The target was the mRNA interferase ChpB from Pediococcus.

Target sequence: MKKLTNGNKLYEQGDLVWINFSPTEGHEQRGRRPALVFSIADTQKIDGVMLVLPITSTKNYRSLSIKINTPDVYGKVLVDQVKTIDPSSEERDVEYIGTCPNDVFDAVDDLFDQLIHK

Starting nanobody sequence: QVQLVESGGGSVQAGGSLRLSCAASGNTFSIVSMGWFRQAPGKEREGVAALIIPINKAYYADSVKGRFTVSLDNAKNTVYLQMNSLKPEDTALYYCAAAINGILLPESGGDDDDYWGQGTQVTVSA

A model of the two together, with the target as the first chain:
Amino acid sequence: MKKLTNGNKLYEQGDLVWINFSPTEGHEQRGRRPALVFSIADTQKIDGVMLVLPITSTKNYRSLSIKINTPDVYGKVLVDQVKTIDPSSEERDVEYIGTCPNDVFDAVDDLFDQLIHK
Amino acid sequence: QVQLVESGGGSVQAGGSLRLSCAASGNTFSIVSMGWFRQAPGKEREGVAALIIPINKAYYADSVKGRFTVSLDNAKNTVYLQMNSLKPEDTALYYCAAAINGILLPESGGDDDDYWGQGTQVTVSA
């Protein structure tokens, strides 16, 4: 695992991680759950943050999500619930799980483009 | 309530081609993804190909890339699997799946809240 010069862990785009998402509001995802690191590592070097997409195993209706099923992570990547996370935060308690399969990442990226571009 | 009907299976010699069809009927407006899965005797079901319908983008298992092509006829709510350069290891029962709650991908599989067809047999002899 790479680290920043201050000793904090550096997460790569495509990493799967555990994150504490509480407190949250409304339709936002709650609790400790897996997430996909969506931003490139440079966002952490520059601003100390990363963009993540939460993963849920609930059966709630989420038509614009990407199914993921690896030995370590099962559920749906919530492409419309991007969050900014400080990975050094003790409350967030970010923990590396593994790497997202390329086909899942590519599908997430393709769907995210559809949501934010005309 | 979505019903899926596969067709086009059969027997073919190695190197041959087949085209499978999967016609969706019922409440099809909610379908956001359709895909093809297969199960050989004694093996777990595996993903073959899948389509994200809103962006018309297809994804394939590594074992079939370059040989299989998925396509969609929106007017007929029908997805096709064109299988070329068939090999004996492609022998399996092929299932169509449709999802309204999340996008199917070959590697992630389908789940209990997806709709499944009855399957169509593909047999490839050496």

All structures described here, like all gains, losses and neutral effects, were computed rather than measured.

## Trial 1: I55->R/I100->V

Binder I55, in CDR2, lay against D110 and Q114 on a target helix, while binder I100, in CDR3, only grazed target Y61 and S63. With I55->R/I100->V, engagement with the target was predicted to be enhanced, and this variant became the parent, the design on which further substitutions were made.

R55 kept both contacts and added a salt bridge to target D110, whereas V100 had no lasting partner. Binder K57 gained a salt bridge to target D106, and binder Y59 moved its hydrogen bond from D110 to D106 and met target D103. Binder N101 lost its hydrogen bonds to target K59 and K76. A positive charge beside an acidic helix was the likeliest benefit, although neither substitution was tested alone.

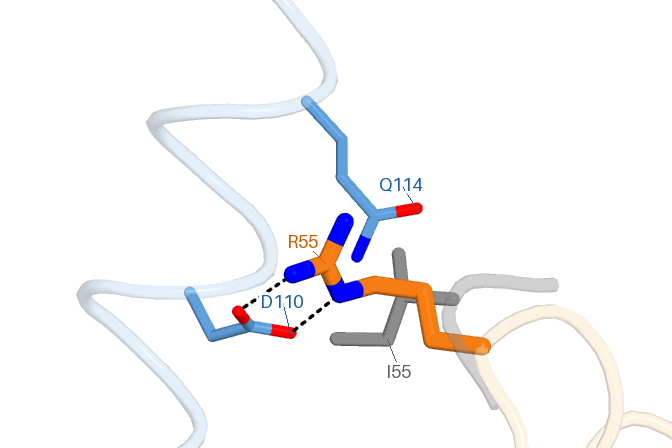
I55->R beside target D110 and Q114, with the old side chain gray, the new one orange and target residues blue. Dashes in these pictures mark polar contacts in a single prediction; some don't hold up in repeat predictions, and the text doesn't count them.

## Trial 2: L105->R

Binder L105, in CDR3, rested on a hydrophobic patch formed by target I66, V104 and A107. L105->R made predicted binding much weaker, and the parent was kept.

The variant could not be placed reliably on the target. Arginine probably fared badly because its charge would have to shed water among nonpolar side chains, a cost that the acidic residues nearby apparently did not repay.

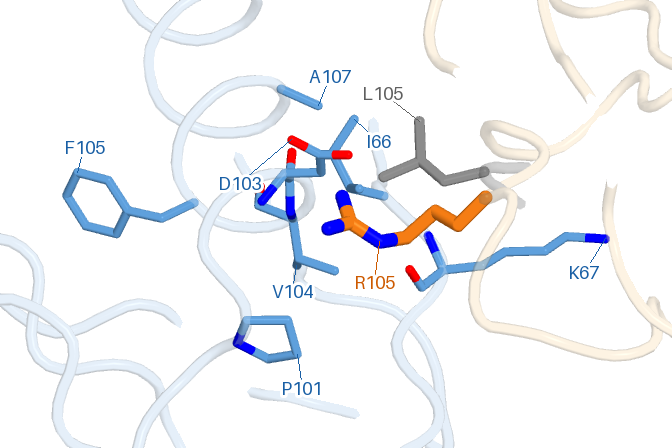
L105->R laid onto the parent's pose, among target residues including I66, V104 and A107.

## Trial 3: G102->S

Binder G102, in CDR3, shared a main-chain hydrogen bond with R62 in a target loop. Variant G102->S showed essentially no change in predicted affinity and was not carried forward.

In place of the R62 bond, serine hydrogen-bonded to target K67 and leaned on K67 and K76. Binder V32 and I103 reached target L64, and binder N101 formed a main-chain bond with target S65, but binder L105 lost touch with target I66. These gains and losses may have roughly cancelled.

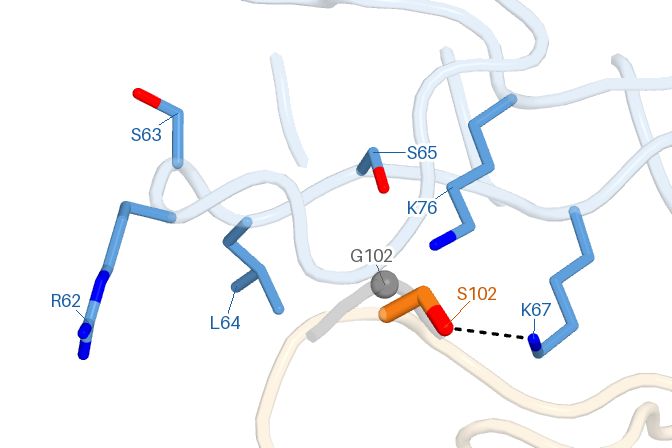
G102->S with target R62 through S65, K67 and K76.

## Trial 4: V100->T/L105->Y

Binder V100 had no consistent contact with the target, while binder L105 covered target I66, V104 and A107. The model estimated that V100->T/L105->Y greatly diminished binding, so the parent stood.

No dependable complex emerged. Tyrosine's broad ring and polar hydroxyl may have fitted poorly where leucine had sat, in keeping with the arginine result. The added polarity at position 100 could also have contributed.

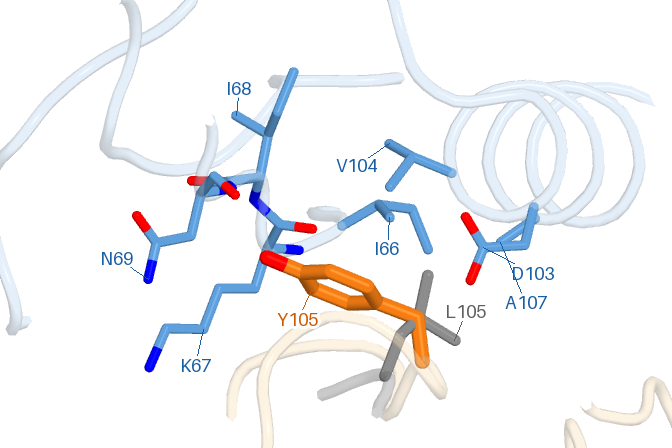
L105->Y with target I66 through N69, D103, V104 and A107.

## Trial 5: D112->N

In the parent, binder D112 in CDR3 formed a salt bridge with target K59. When the binder took on D112->N, its computed engagement was enhanced, and the variant became the parent.

Asparagine, similar in size but uncharged, held no regular contact with the target. Binder N101, however, recovered its hydrogen bonds to target K76 and the backbone of K59. Releasing the salt bridge may have let CDR3 settle more favorably. An ion pair is not always a net benefit, since both partners give up water and freedom of movement to form it.

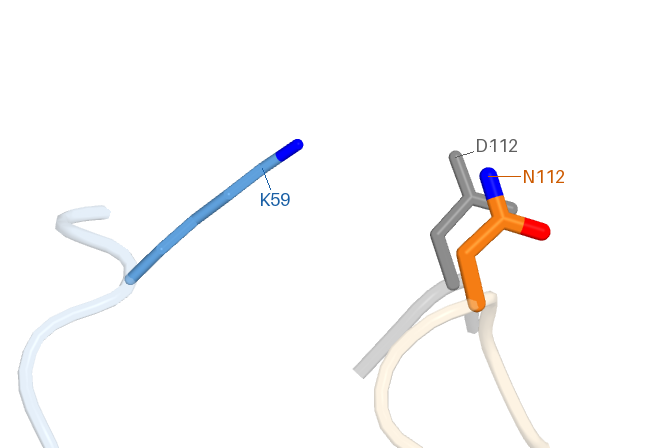
D112->N with target K59.

## Trial 6: I103->L/L104->I

Binder I103 paired its backbone with those of S65 and K67 on a target strand and set its side chain against target I66. Its neighbor L104 only brushed K67. I103->L/L104->I made modelled binding far weaker and was dropped.

The variant's position on the target was uncertain. Both substitutions preserved size and hydrophobicity while moving a branch point, so shape was the likely issue. Isoleucine, branched at its beta carbon, favors the extended backbone needed for strand pairing, but the loss could not be assigned to position 103 alone.

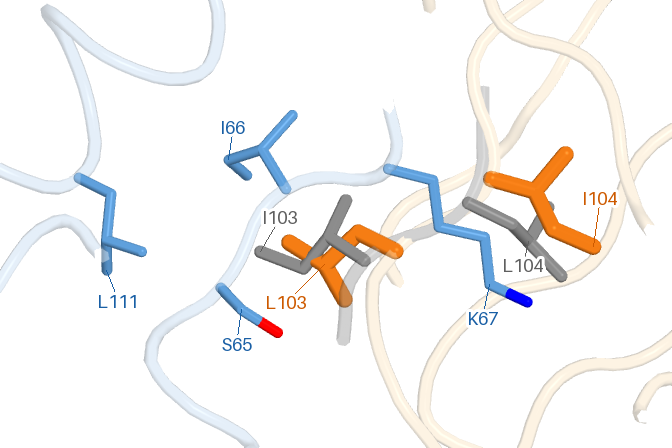
I103->L/L104->I with target S65, I66, K67 and L111.

## Trial 7: R55->L/Y59->H

Binder R55 formed a salt bridge with target D110 and touched Q114. Binder Y59, also in CDR2, lay across target D103, D106 and A107, hydrogen-bonding to D106 and the A107 backbone. Variant R55->L/Y59->H registered a large loss in predicted affinity, leaving the parent in place.

The model found no convincing bound arrangement. Leucine could not supply a salt bridge, and the shorter histidine was unlikely to reach as far as the tyrosine hydroxyl. Either change, or both, may have loosened CDR2's hold on the helix.

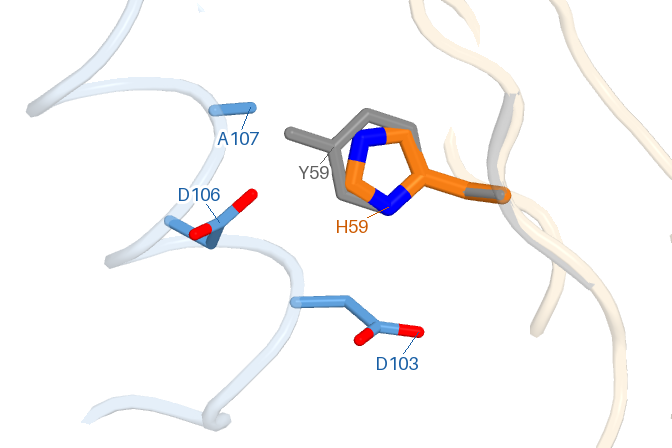
Y59->H laid onto the parent's pose, with target D103, D106 and A107.

## Trial 8: P54->I/V100->L

Binder P54, in CDR2, made no persistent contact, and binder V100 now just skimmed target Y61 and S63. By the model's estimate, P54->I/V100->L sharply diminished binding, and the pair was not kept.

The complex was poorly defined, and the parent's sparse contacts at these positions did not explain the loss. Proline may have maintained the loop shape that presented R55, or leucine may have disturbed the base of CDR3.

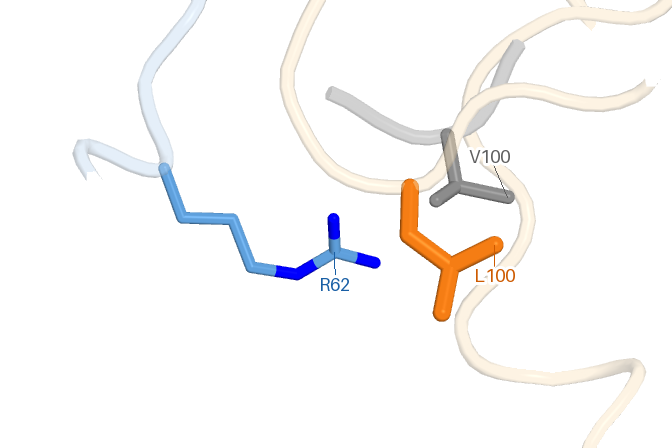
V100->L with target R62.

## Trial 9: G102->S

G102->S was tried again, now in a parent carrying N112, where binder G102 still bonded to the backbone of target R62. With this substitution, engagement was expected to be impaired, and the parent was retained.

Serine touched target K67 without hydrogen-bonding to it. Binder L104 and D113 gained contacts with target K67 and K59, respectively. Meanwhile, binder Y59 lost its bond to the target backbone at A107, and binder N101 lost those at K59 and N60. The added packing probably fell short of replacing these bonds, and the contrast with trial 3 suggested that serine's effect depended on the rest of the loop.

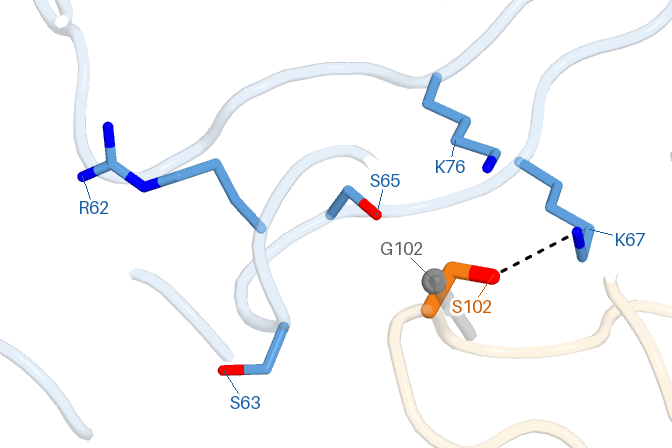
G102->S with target R62, S63, S65, K67 and K76.

## Trial 10: G102->L/D114->E

Binder G102 sat backbone to backbone with target R62, and binder D114, late in CDR3, formed a salt bridge with target K67. G102->L/D114->E made computed binding much weaker and was set aside.

There was no trustworthy structure to inspect. Leucine may have crowded the point where CDR3 approached the target strand. Glutamate kept the negative charge, but its extra length could have misaligned the salt bridge.

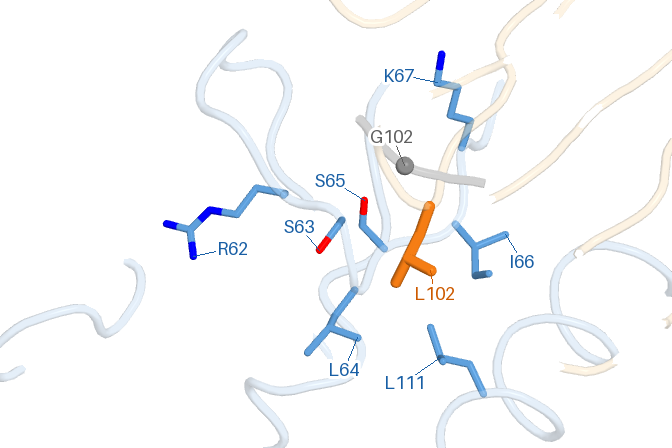
G102->L laid onto the parent's pose, with target R62 through K67 and L111.

## Trial 11: R55->K/D114->Y

Binder R55 paired with target D110 and rested against Q114, while binder D114 paired with target K67. Variant R55->K/D114->Y showed a steep loss in modelled affinity, so the parent was unchanged.

How it would sit on the target remained unresolved. Tyrosine removed a negative charge beside target K67, and lysine, although positive, lacked arginine's flat, multiply hydrogen-bonding tip. Weaker charge pairing at either site could have accounted for the result.

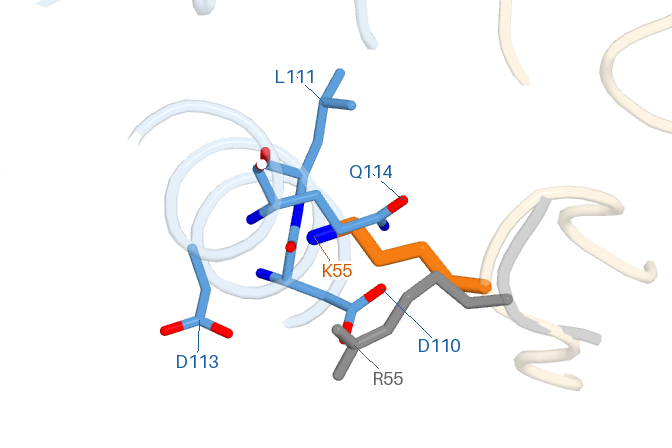
R55->K laid onto the parent's pose, with target D110, L111, D113 and Q114.

## Trial 12: G102->S/L104->F

Binder G102 held its main-chain bond to target R62, and binder L104 made only glancing contact with target K67. The model estimated that G102->S/L104->F boosted binding, and both substitutions passed into the parent.

S102 hydrogen-bonded to target S65 and nestled against K67 and K76, while binder N101 lost its bonds to the target backbone at K59, N60 and R62. Serine alone had fared worse in this same parent in trial 9, so phenylalanine made the difference in serine's presence. Because F104 itself hardly met K67, it probably acted indirectly, perhaps by shaping CDR3.

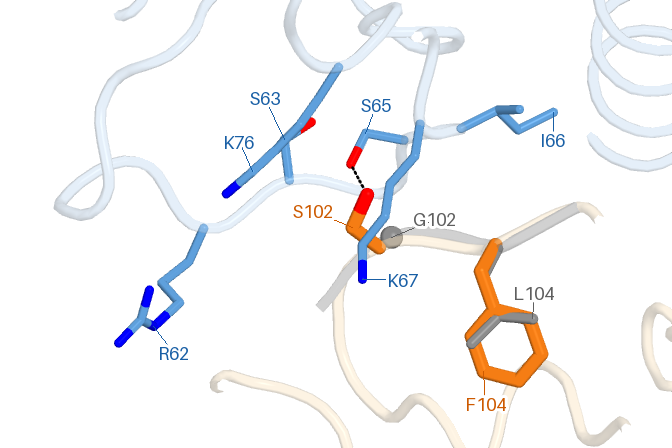
G102->S/L104->F with target R62, S63, S65 through K67 and K76.

## Trial 13: S102->R

Binder S102 bonded to target S65 and lay against target K67 and K76. On taking S102->R, the binder was predicted to engage far less well, and serine stayed.

No credible placement was obtained. A long, positive side chain beside two target lysines probably brought both crowding and repulsion. Together with the leucine variant in trial 10, this suggested that position 102 had room only for small residues.

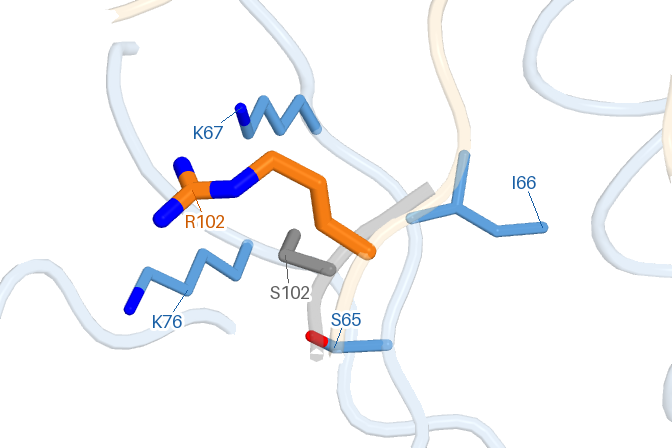
S102->R laid onto the parent's pose, with target S65, I66, K67 and K76.

## Trial 14: S108->N

Binder S108, in CDR3, touched target K67 and used its own backbone to hydrogen-bond with target N69. S108->N made predicted binding far weaker and was not adopted.

Asparagine bonded to the backbone of target K67 and contacted K67 and I68, but the N69 bond disappeared, and binder S102 lost contact with target K76. The larger side chain may have shifted the loop along the strand, though these modest changes did not fully explain so large a drop.

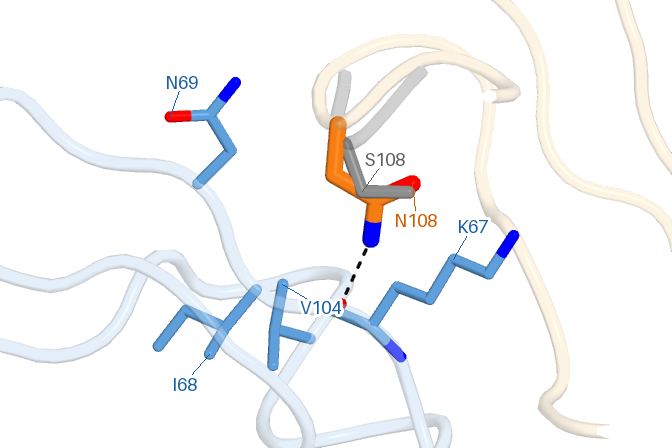
S108->N with target K67, I68, N69 and V104.

## Trial 15: R55->K/N101->W

In this parent, binder R55 formed salt bridges with both target D110 and D113 and touched Q114. Binder N101 lightly brushed target R62, S63 and S65. Variant R55->K/N101->W came out with a large loss in computed affinity, and the parent remained.

Its binding geometry could not be established. Lysine may have failed to span both aspartates, or tryptophan may have been too bulky beside the target loop. R55->K was never tested alone, so its share of the loss stayed unknown.

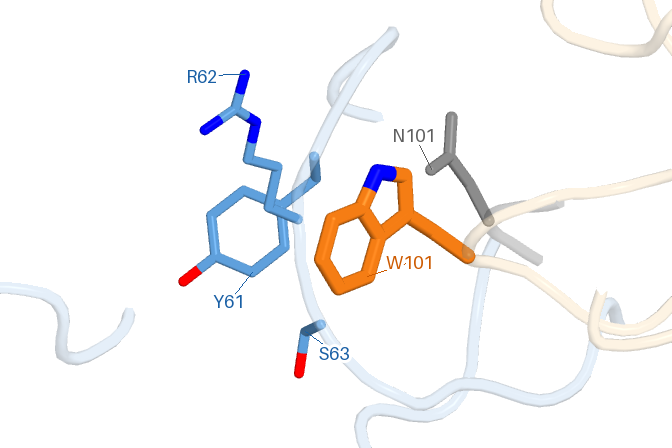
N101->W with target Y61, R62 and S63.

## Trial 16: E107->K

Binder E107, in CDR3, rested on target V104, close to the like charge of target D103. The model estimated that E107->K diminished binding, so glutamate was kept.

Although reversing the charge could in principle have created a salt bridge to D103, lysine found no stable partner on the target. Losing the V104 contact may have outweighed any relief from repulsion.

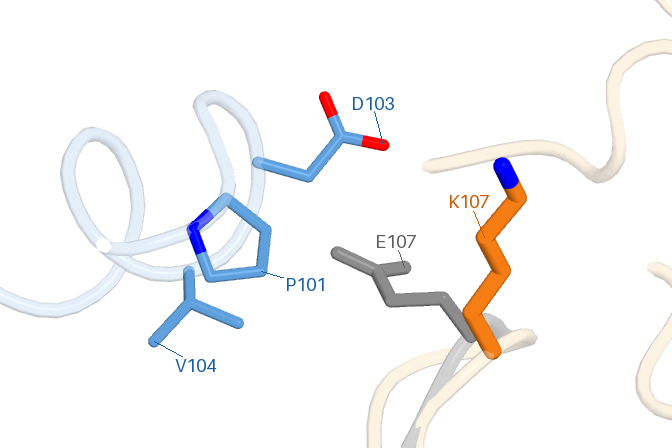
E107->K with target P101, D103 and V104.

## Trial 17: I103->V/E107->L

Binder I103 made main-chain bonds with target S65 and K67 and pressed on I66, while binder E107 lay on target V104 near D103. With I103->V/E107->L, engagement was predicted to be severely impaired, and the parent was retained.

The model did not settle on a reliable complex. Valine kept the beta branch but offered less surface to target I66, and leucine replaced a charged residue with a nonpolar one. Either could have been responsible, although a need for isoleucine's exact shape at 103 would also fit trial 6.

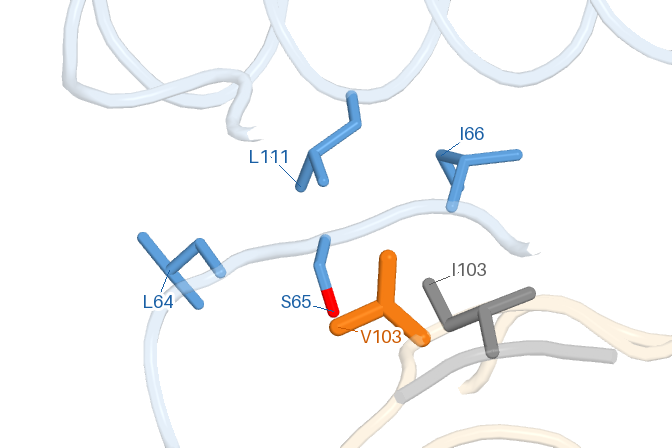
I103->V with target L64, S65, I66 and L111.

## The resulting design

The best design came from trial 12 and carried I55->R/I100->V/G102->S/L104->F/D112->N. Its predicted binding was far better than that of the starting nanobody, and its interface was modelled with moderate confidence.

Final sequence: QVQLVESGGGSVQAGGSLRLSCAASGNTFSIVSMGWFRQAPGKEREGVAALIIPRNKAYYADSVKGRFTVSLDNAKNTVYLQMNSLKPEDTALYYCAAAVNSIFLPESGGDNDDYWGQGTQVTVSA

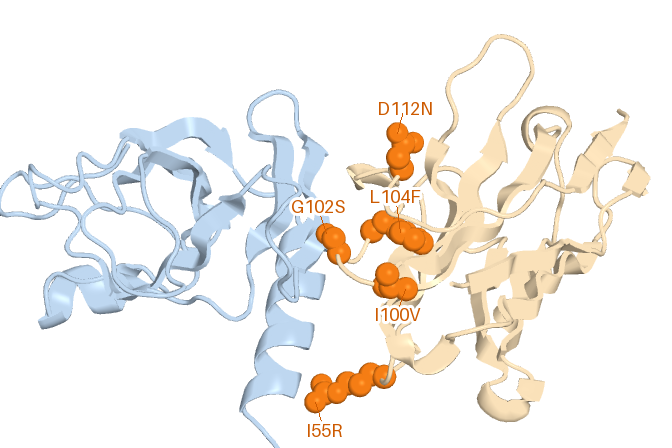
The final complex, with the target pale blue, the binder pale orange and side chains that differ from the start as orange spheres.

## What the predictions favored

Against the target's acidic helix, the predictions favored positive and hydrogen-bonding side chains in CDR2. Binder R55 paired with target D110 and D113, binder K57 paired with D106, and binder Y59 covered D103, D106 and A107, with binder I52 also meeting A107.

Along the target strand, they favored a closely fitted CDR3. Binder I103 supplied backbone pairing with target S65 and K67, and binder L105 filled the nonpolar patch of target I66, V104 and A107. Binder D111 and D114 offered negative charge to target K67. Small residues suited binder positions 102 and 108, with serine at 102 helping only alongside F104, and neutral asparagine was preferred to aspartate at 112.

The clearest things to avoid in the binder, each tested alone, were arginine at 102 or 105, asparagine at 108 and, less severely, lysine at 107. Replacing binder P54, R55, Y59, N101, I103 or D114 also came with large predicted losses, but always alongside another substitution, so the case for preserving each was less certain.